# A minibinder against a Novosphingobium thioredoxin domain

The surface covered by this binder was made mostly of loops, with an exposed tryptophan, a neighboring cysteine and proline, several leucines and a stretch of backbone open to hydrogen bonding. It belonged to a thioredoxin domain-containing protein from Novosphingobium.

Target sequence: MACLCAGLSLAAAPATRFPAWRATTIDGANLDLSAADRKVVVVNYWATWCAPCRVEMPMLDAAYARFHGEAVEMIGIALDSGASRDKIRRAVRVSFPLARLADTSIKPSQVPGALPETRIYGRDGRLRYTFRAGKDTLDGPTLDRILATLSAER

Starting minibinder, 92 residues: QFSLSSSSTFEAKLPDGTTLRYKDGQLTVSDNSSYDFPKGEYLMIGMQLTDENGKEYQLVAPLENDDDDNILDIDEILEAIQEAIQDFLADQ

The two are predicted to dock like this:
């Protein structure tokens, strides 16, 4: 758990604040995921054709069920070009919001190049954790620990 | 230029149903003829790569049209794919 490679990130990555952005979910709801609400935000990048993405969805959904509310929000961003809302809805069965990339203010330059990837932002809107495909394993206990810790921050 | 091992594979599907497949060193394109691609739009090209050892990778390559011809060019798709693969390999 340690440093979480803090020293490495200082050498390379630019500022990582969650941009104030909006999303329309596949169910038609409008979300504002800016730091104004001071929620921990879990953003999962996936695609319907990505089998490992779909495999991790139950673990994400379980954490969503335990933590969502005043302090935590989660959203899955489907990167499929041209996928219908019905195709996305049929590809996974989760309770957290799902949106197509095209229905968000997220720019193509802001998405990961490999899937799945989960980014976790603190209450201040700053990026705290990134779990990259093939490099970092995200499991339920780790996610629970992170969400409990970040939810307790002011 | 694209340079992966002969055992690498990928497949991408465009919104109009056009399919790109790379396998055994050969790229094939389905019967769909052209895809209108207005300036300022983007396409997220999904890729599944398989290396010599059978390990699978799930990659995404963004392609934005920044010129005025409004036609999706296969060379632009291949360039975006190759760039995404090179970026991924450099990060390993």
């Amino acid at each position: 758990m340690a440093c979480l490679c803090a020293g490495l990130s200082l050498a390379a990555a630019p500022a990582t604040r969650f941009p104030a952005w909006r999303a329309t979910t596949i169910d038609g709801a409008n979300l504002d995921l800016s730091a104004a609400d001071r929620k921990v935000v879990v953003v999962n990048y996936w695609a319907t054709w990505c089998a490992p993405c779909r495999v991790e969805m139950p673990m994400l959904d379980a954490a969503y069920a335990r933590f969502h509310g005043e302090a935590v929000e989660m959203i899955g961003i489907a990167l499929d070009s041209g996928a219908s809302r019905d195709k996305i809805r049929r590809a996974v069965r989760v309770s957290f919001p799902l949106a197509r990339l095209a229905d968000t203010s997220i720019k193509p330059s802001q998405v990961p190049g490999a899937l799945p990837e989960t980014r976790i932002y603190g209450r201040d809107g700053r990026l705290r954790y990134t779990f990259r495909a093939g490099k970092d394993t995200l499991d339920g206990p780790t996610l629970d620990r992170i969400l409990a810790t970040l939810s307790a921050e002011r | 230029q694209f340079s992966l091992s002969s055992s690498s594979t990928f497949e991408a599907k465009l919104p109009d149903g056009t399919t790109l497949r790379y396998k055994d060193g050969q790229l094939t394109v389905s019967d769909n003829s052209s895809y209108d691609f207005p300036k300022g739009e983007y396409l997220m090209i999904g890729m599944q790569l398989t290396d010599e050892n059978g390990k699978e990778y799930q990659l995404v390559a963004p392609l934005e049209n920044d010129d005025d011809d409004n036609i999706l060019d296969i060379d632009e798709i291949l360039e975006a794919i190759q760039e995404a693969i090179q970026d991924f390999l450099a990060d390993q």

In the starting complex, binder Q58 and V60, on strand 6, formed backbone hydrogen bonds with target L115 and G113, respectively. Binder strand 5 ran past target W49, S81, L101 and P108, while the binder's helix reached target A114 and K135.

Each mutant was made from the best design so far, the incumbent, and compared with it. Substitution positions always refer to the binder. All structures and changes in binding were predicted, and none was measured.

## The strands facing target W49 and S81

The first mutant combined G to V at position 46 with Q to M at position 58, and was predicted to destabilize the complex greatly. Binder G46 had only grazed target W49, while Q58 had rested against target C50, P52 and L115. The mutant could not be placed reliably on the target, so there were no new contacts to show which substitution was responsible.

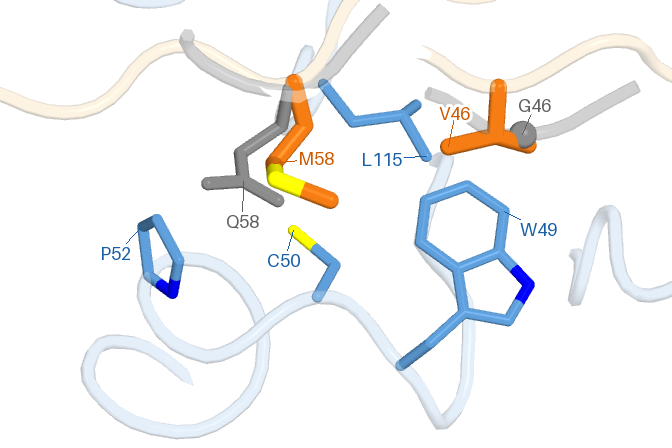
Q to M at position 58 and G to V at position 46, with old side chains gray, new ones orange and target W49, C50, P52 and L115 blue. Dashes in these pictures mark polar contacts in a single prediction; only those that persist from model to model count as bonds in the text.

Next came Y to I at position 42, M to Q at position 44 and Q to V at position 58. A large destabilization was predicted, again without a dependable binding arrangement. Binder Y42 had covered target L101 and P108, and M44 had also leaned on that leucine. Smaller or more polar side chains may have covered this nonpolar patch poorly, but their effect could not be separated from that of V58.

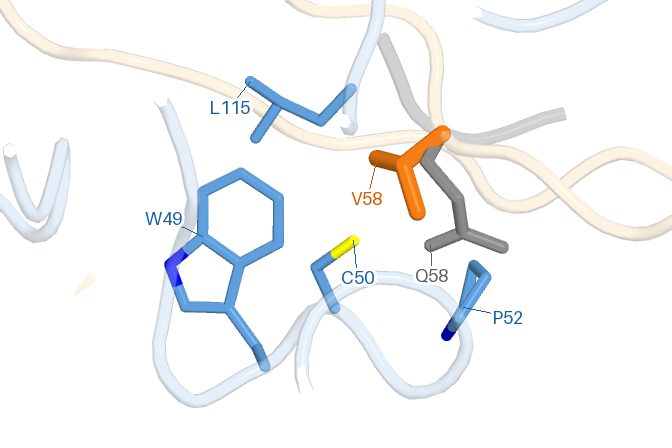
Q to V at position 58, beside target W49, C50, P52 and L115.

F to Y at position 2, M to I at position 47 and Q to H at position 58 were together predicted to stabilize the complex. Binder H58 kept the backbone bond to target L115 and the packing on C50 and P52, but traded packing on L115 for W49. Position 2 made no lasting contact, and position 47 only brushed target W49 before and after. A flat histidine ring against the tryptophan was a plausible source of the gain, though it was not tested alone. All three substitutions entered the incumbent.

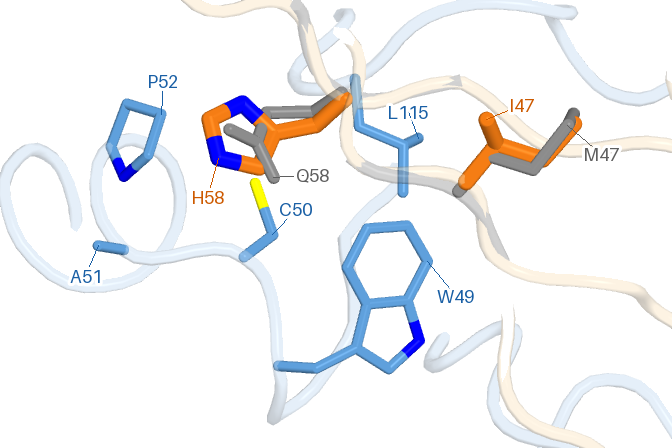
Q to H at position 58 and M to I at position 47, with target W49, C50, A51, P52 and L115.

With M to I at position 44 and D to L at position 91, the prediction was a less stable complex. Binder I44 retained the backbone bond to target S81 and the contact with L101, and also reached L79. Binder V60 and P62 gained contacts with target G113 and P108, respectively. However, the incumbent's D91 had formed a salt bridge with target K135, and leucine kept only the backbone hydrogen bond. Losing the charge pair may have outweighed the extra packing, or the branched isoleucine may have fitted less well than methionine.

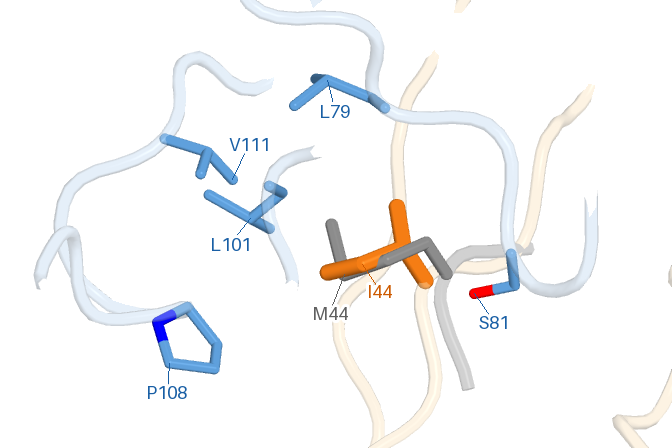
M to I at position 44, among target L79, S81, L101, P108 and V111.

## The binder's helix and strand 5

The pair D to N at position 31 and A to R at position 84 was predicted to stabilize the complex. Binder position 31, in a loop, had no persistent contact in either form. On the helix, A84 had none either, whereas R84 lay against target G113. Glycine leaves its backbone accessible, and arginine's length may have let it bridge the gap, although an indirect contribution from N31 remained possible. Both were carried forward.

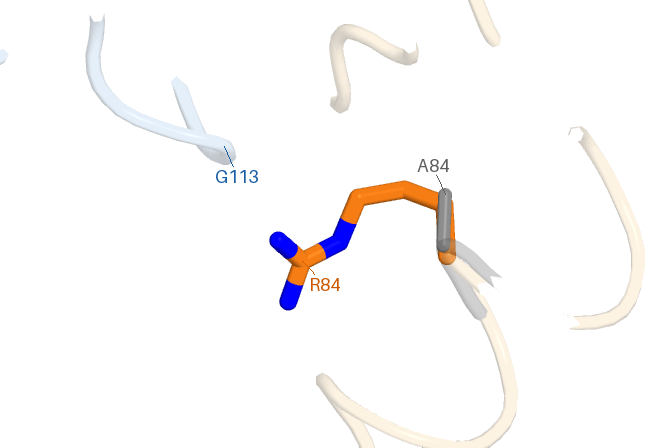
A to R at position 84, with target G113.

Another mutant carried G to P at position 46, L to Y at position 49 and D to S at position 73, and the computed effect was stabilizing. Where binder G46 had hardly met target W49, P46 packed against it. Proline rings often sit well on aromatic faces, and they also restrict the backbone, so either property could have helped. Binder positions 49 and 73 had no steady contact before or after, but could not be ruled out. This mutant became the incumbent.

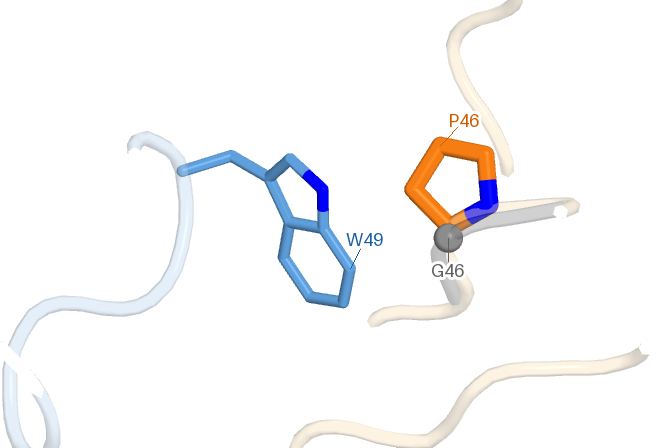
G to P at position 46, next to target W49.

Substituting M to L at position 44, R to Y at position 84 and F to L at position 88 was predicted to destabilize the complex severely. Binder Y84 touched target C5 and G113 and hydrogen bonded to the glycine's backbone. Meanwhile, binder L44 lost target L101, and binder L88 no longer reached target A114. The whole binder shifted, separating its H58 from target W49 and breaking the backbone bond from its D91 to target K135. The leucines were still hydrophobic, which suggested that reach and shape also mattered.

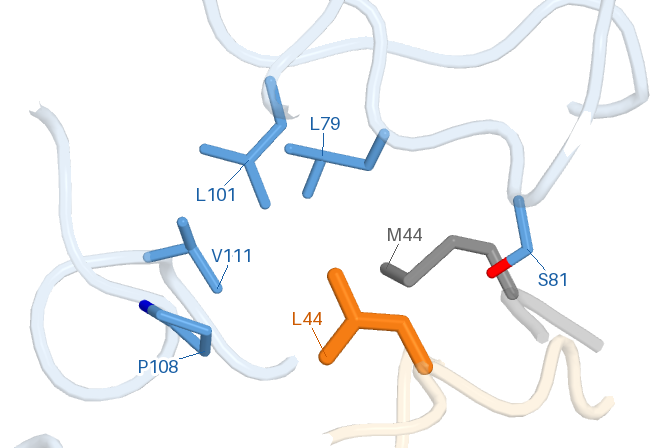
M to L at position 44, with target L79, S81, L101, P108 and V111.

P to F at position 15 was combined with P to G at position 46 and R to A at position 84, for a predicted destabilization. Binder F15 contacted target S81, as proline had. The other two substitutions restored starting residues and gave up their packing on target W49 and G113. This supported a role for binder P46 and R84, without separating them or excluding a cost from F15.

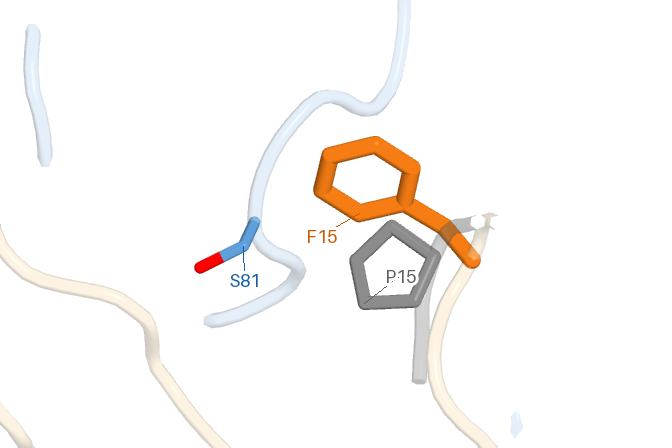
P to F at position 15, beside target S81.

For Y to M at position 42, I to G at position 47 and R to Y at position 84, the predicted loss of stability was large. In the incumbent, Y42 had rested on target P108 and R84 on target G113, while I47 had only skimmed target W49. No trustworthy bound structure emerged, so contacts could not explain the result. Glycine generally favors strands much less than isoleucine does, and a weakened binder sheet was one possibility.

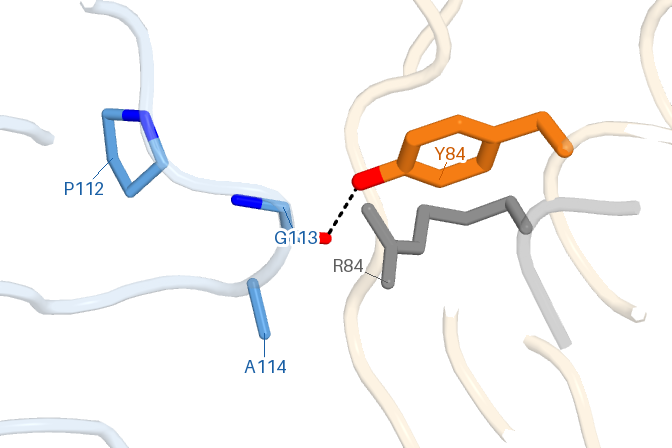
R to Y at position 84, near target P112, G113 and A114.

## Target L79 and the loop from G113 to L115

A mutant with M to I at position 44, I to V at position 47 and V to I at position 60 was predicted to destabilize the complex strongly. Binder I60 kept valine's contacts with target W49, L79 and L115 and added packing on G113, while binder I44 again reached target L79. Binder V47 lost its predecessor's faint contact, and F88 came away from target A114. Two isoleucines against target L79 might have crowded the center of the interface, though the contacts did not clearly account for so large an effect.

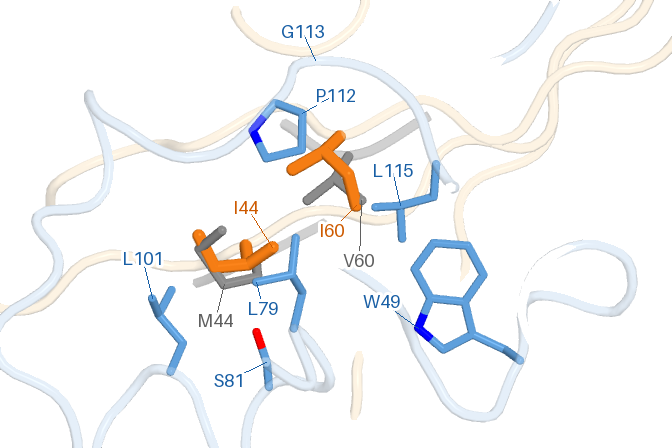
V to I at position 60 and M to I at position 44, with target W49, L79, S81, L101, G113 and L115.

P to L at position 46, F to L at position 88 and D to Q at position 91 lowered the predicted stability of the complex. Binder L46 spread over target W49, L79 and D80, and binder R84 gained a hydrogen bond to the backbone of target G113. Binder V60 picked up that glycine but lost target W49. On the helix, L88 fell short of target A114, and Q91 lost the bond to target K135. New contacts in the center apparently did not make up for those surrendered.

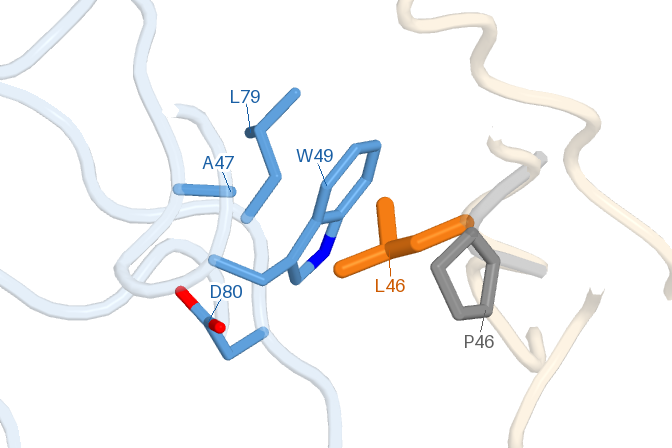
P to L at position 46, with target A47, W49, L79 and D80.

The combination of Y to R at position 42, H to N at position 58 and V to N at position 60 was predicted to destabilize the complex. Binder R42 and N58 kept the partners of the residues they replaced. Binder N60 preserved the backbone bond to target G113 and lay against G113 and L79, but lost W49 and L115. A polar amide in this hydrophobic hollow was the most visible likely cost, though the other substitutions may have contributed.

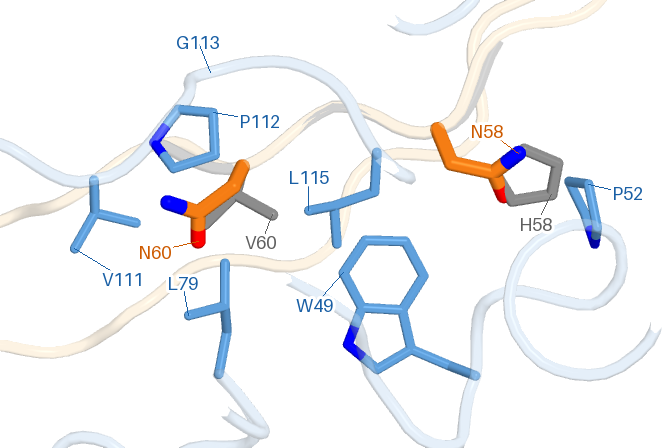
H to N at position 58 and V to N at position 60, with target W49, P52, L79, G113 and L115.

When P to I at position 15 was paired with L to N at position 59, the complex was predicted to be much less stable. Binder I15 lost the contact with target S81. Binder L59 had covered target A114, whereas N59 made only glancing contact with target W49, G113 and A114. Binder V60 also parted from target L79. An alanine methyl group offers an amide no hydrogen bond, so the polar replacement may have loosened the strand.

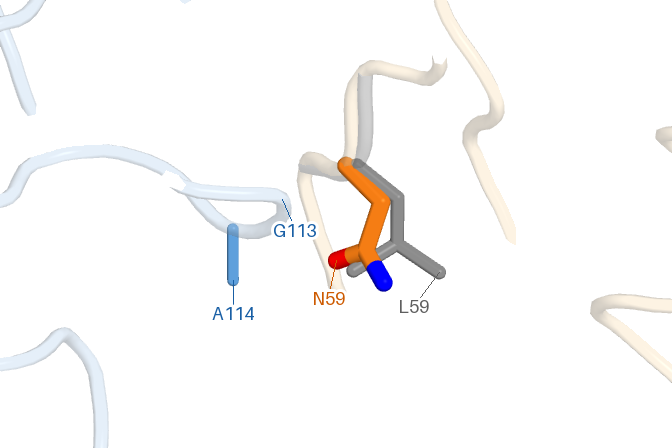
L to N at position 59, beside target G113 and A114.

## Target S81, P108 and A114

L to Y at position 43 and P to R at position 62 were predicted to destabilize the complex. Both turned marginal contacts into packing, binder Y43 on target S81 and binder R62 on target P108. At the same time, binder M44 lost target L101 and binder V60 lost target L79. Larger side chains at the rim may have held the sheet away from these leucines.

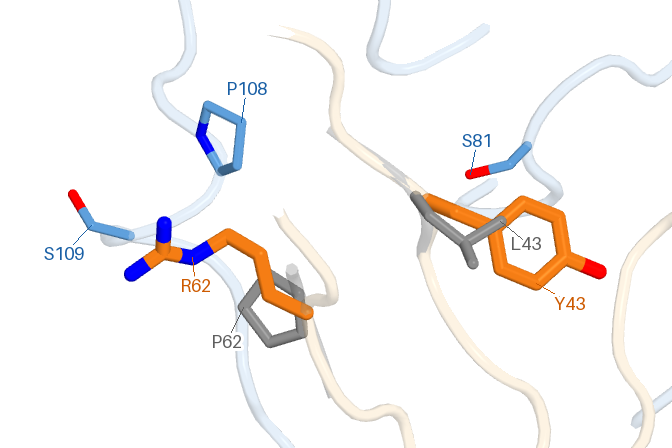
P to R at position 62 and L to Y at position 43, with target S81, P108 and S109.

For L to Q at position 43, K to R at position 55 and F to H at position 88, the computed effect was destabilizing. Binder position 43 remained at the fringe of target S81, and R55 lost lysine's faint touch on target G134. The clearest difference was that binder H88 did not keep phenylalanine's contact with target A114. As with leucine at this position, the smaller side chain may have lacked the reach.

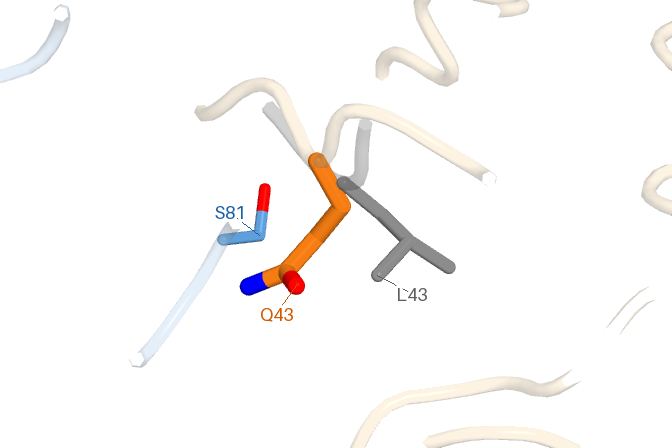
L to Q at position 43, near target S81.

Combining P to S at position 15, P to E at position 46 and L to T at position 59 was predicted to destabilize the complex greatly. The replaced binder residues had packed against target S81, W49 and A114, respectively, and the mutant had no credible placement on the target. Making all of these nonpolar contacts polar at once was a plausible cause, but there were no new contacts to confirm it. The incumbent stayed.

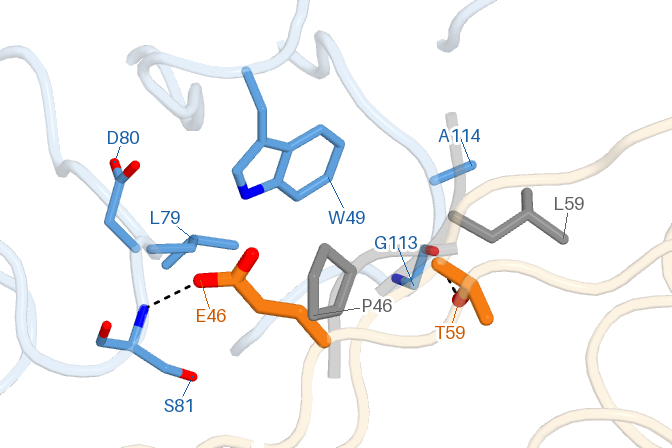
P to E at position 46 and L to T at position 59, with target W49, L79, D80, S81, G113 and A114.

## The whole interface

The best design overall was the sixth mutant, predicted to form a far more stable complex than the starting binder, with a confidently modelled interface. Its substituted residues were Y2, N31, P46, I47, Y49, H58, S73 and R84.

Final sequence: QYSLSSSSTFEAKLPDGTTLRYKDGQLTVSNNSSYDFPKGEYLMIPIQYTDENGKEYHLVAPLENDDDDNILSIDEILEAIQERIQDFLADQ

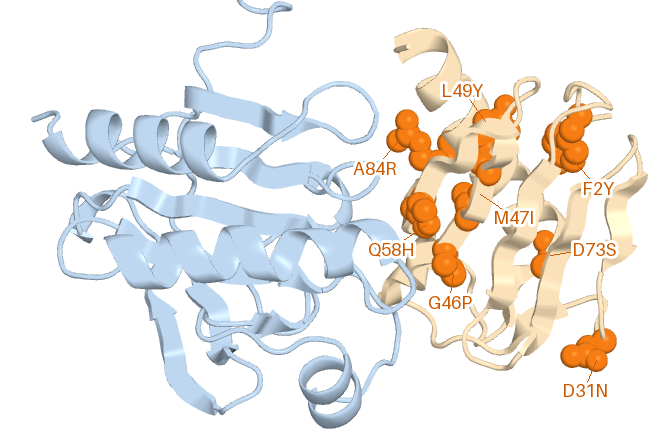
The whole final complex, with the target pale blue, the binder pale orange and side chains that differ from the start as orange spheres.

The predictions favored a binder strand paired through its backbone with target G113 and L115. Along it, they preferred histidine at position 58 against target W49, C50 and P52, a nonpolar leucine at 59 over target A114, and a compact valine at 60 among target W49, L79 and L115.

Around that core, they favored proline at binder position 46 on target W49, flexible methionine at 44 on target L101, tyrosine at 42 on target P108 and proline at 15 beside target S81. On the helix, they favored a long arginine at 84 reaching target G113, phenylalanine at 88 covering target A114 and aspartate at 91 beside target K135. Because substitutions always came in groups, each preference remained an inference.

The predictions went against mutants with polar residues at binder positions 46, 59 or 60, smaller side chains at 88, glycine at 47, or extra bulk at 43, 60 and 62. Added contacts repeatedly failed to improve predicted binding when they came at the expense of established packing on target W49, L79, L101 or A114.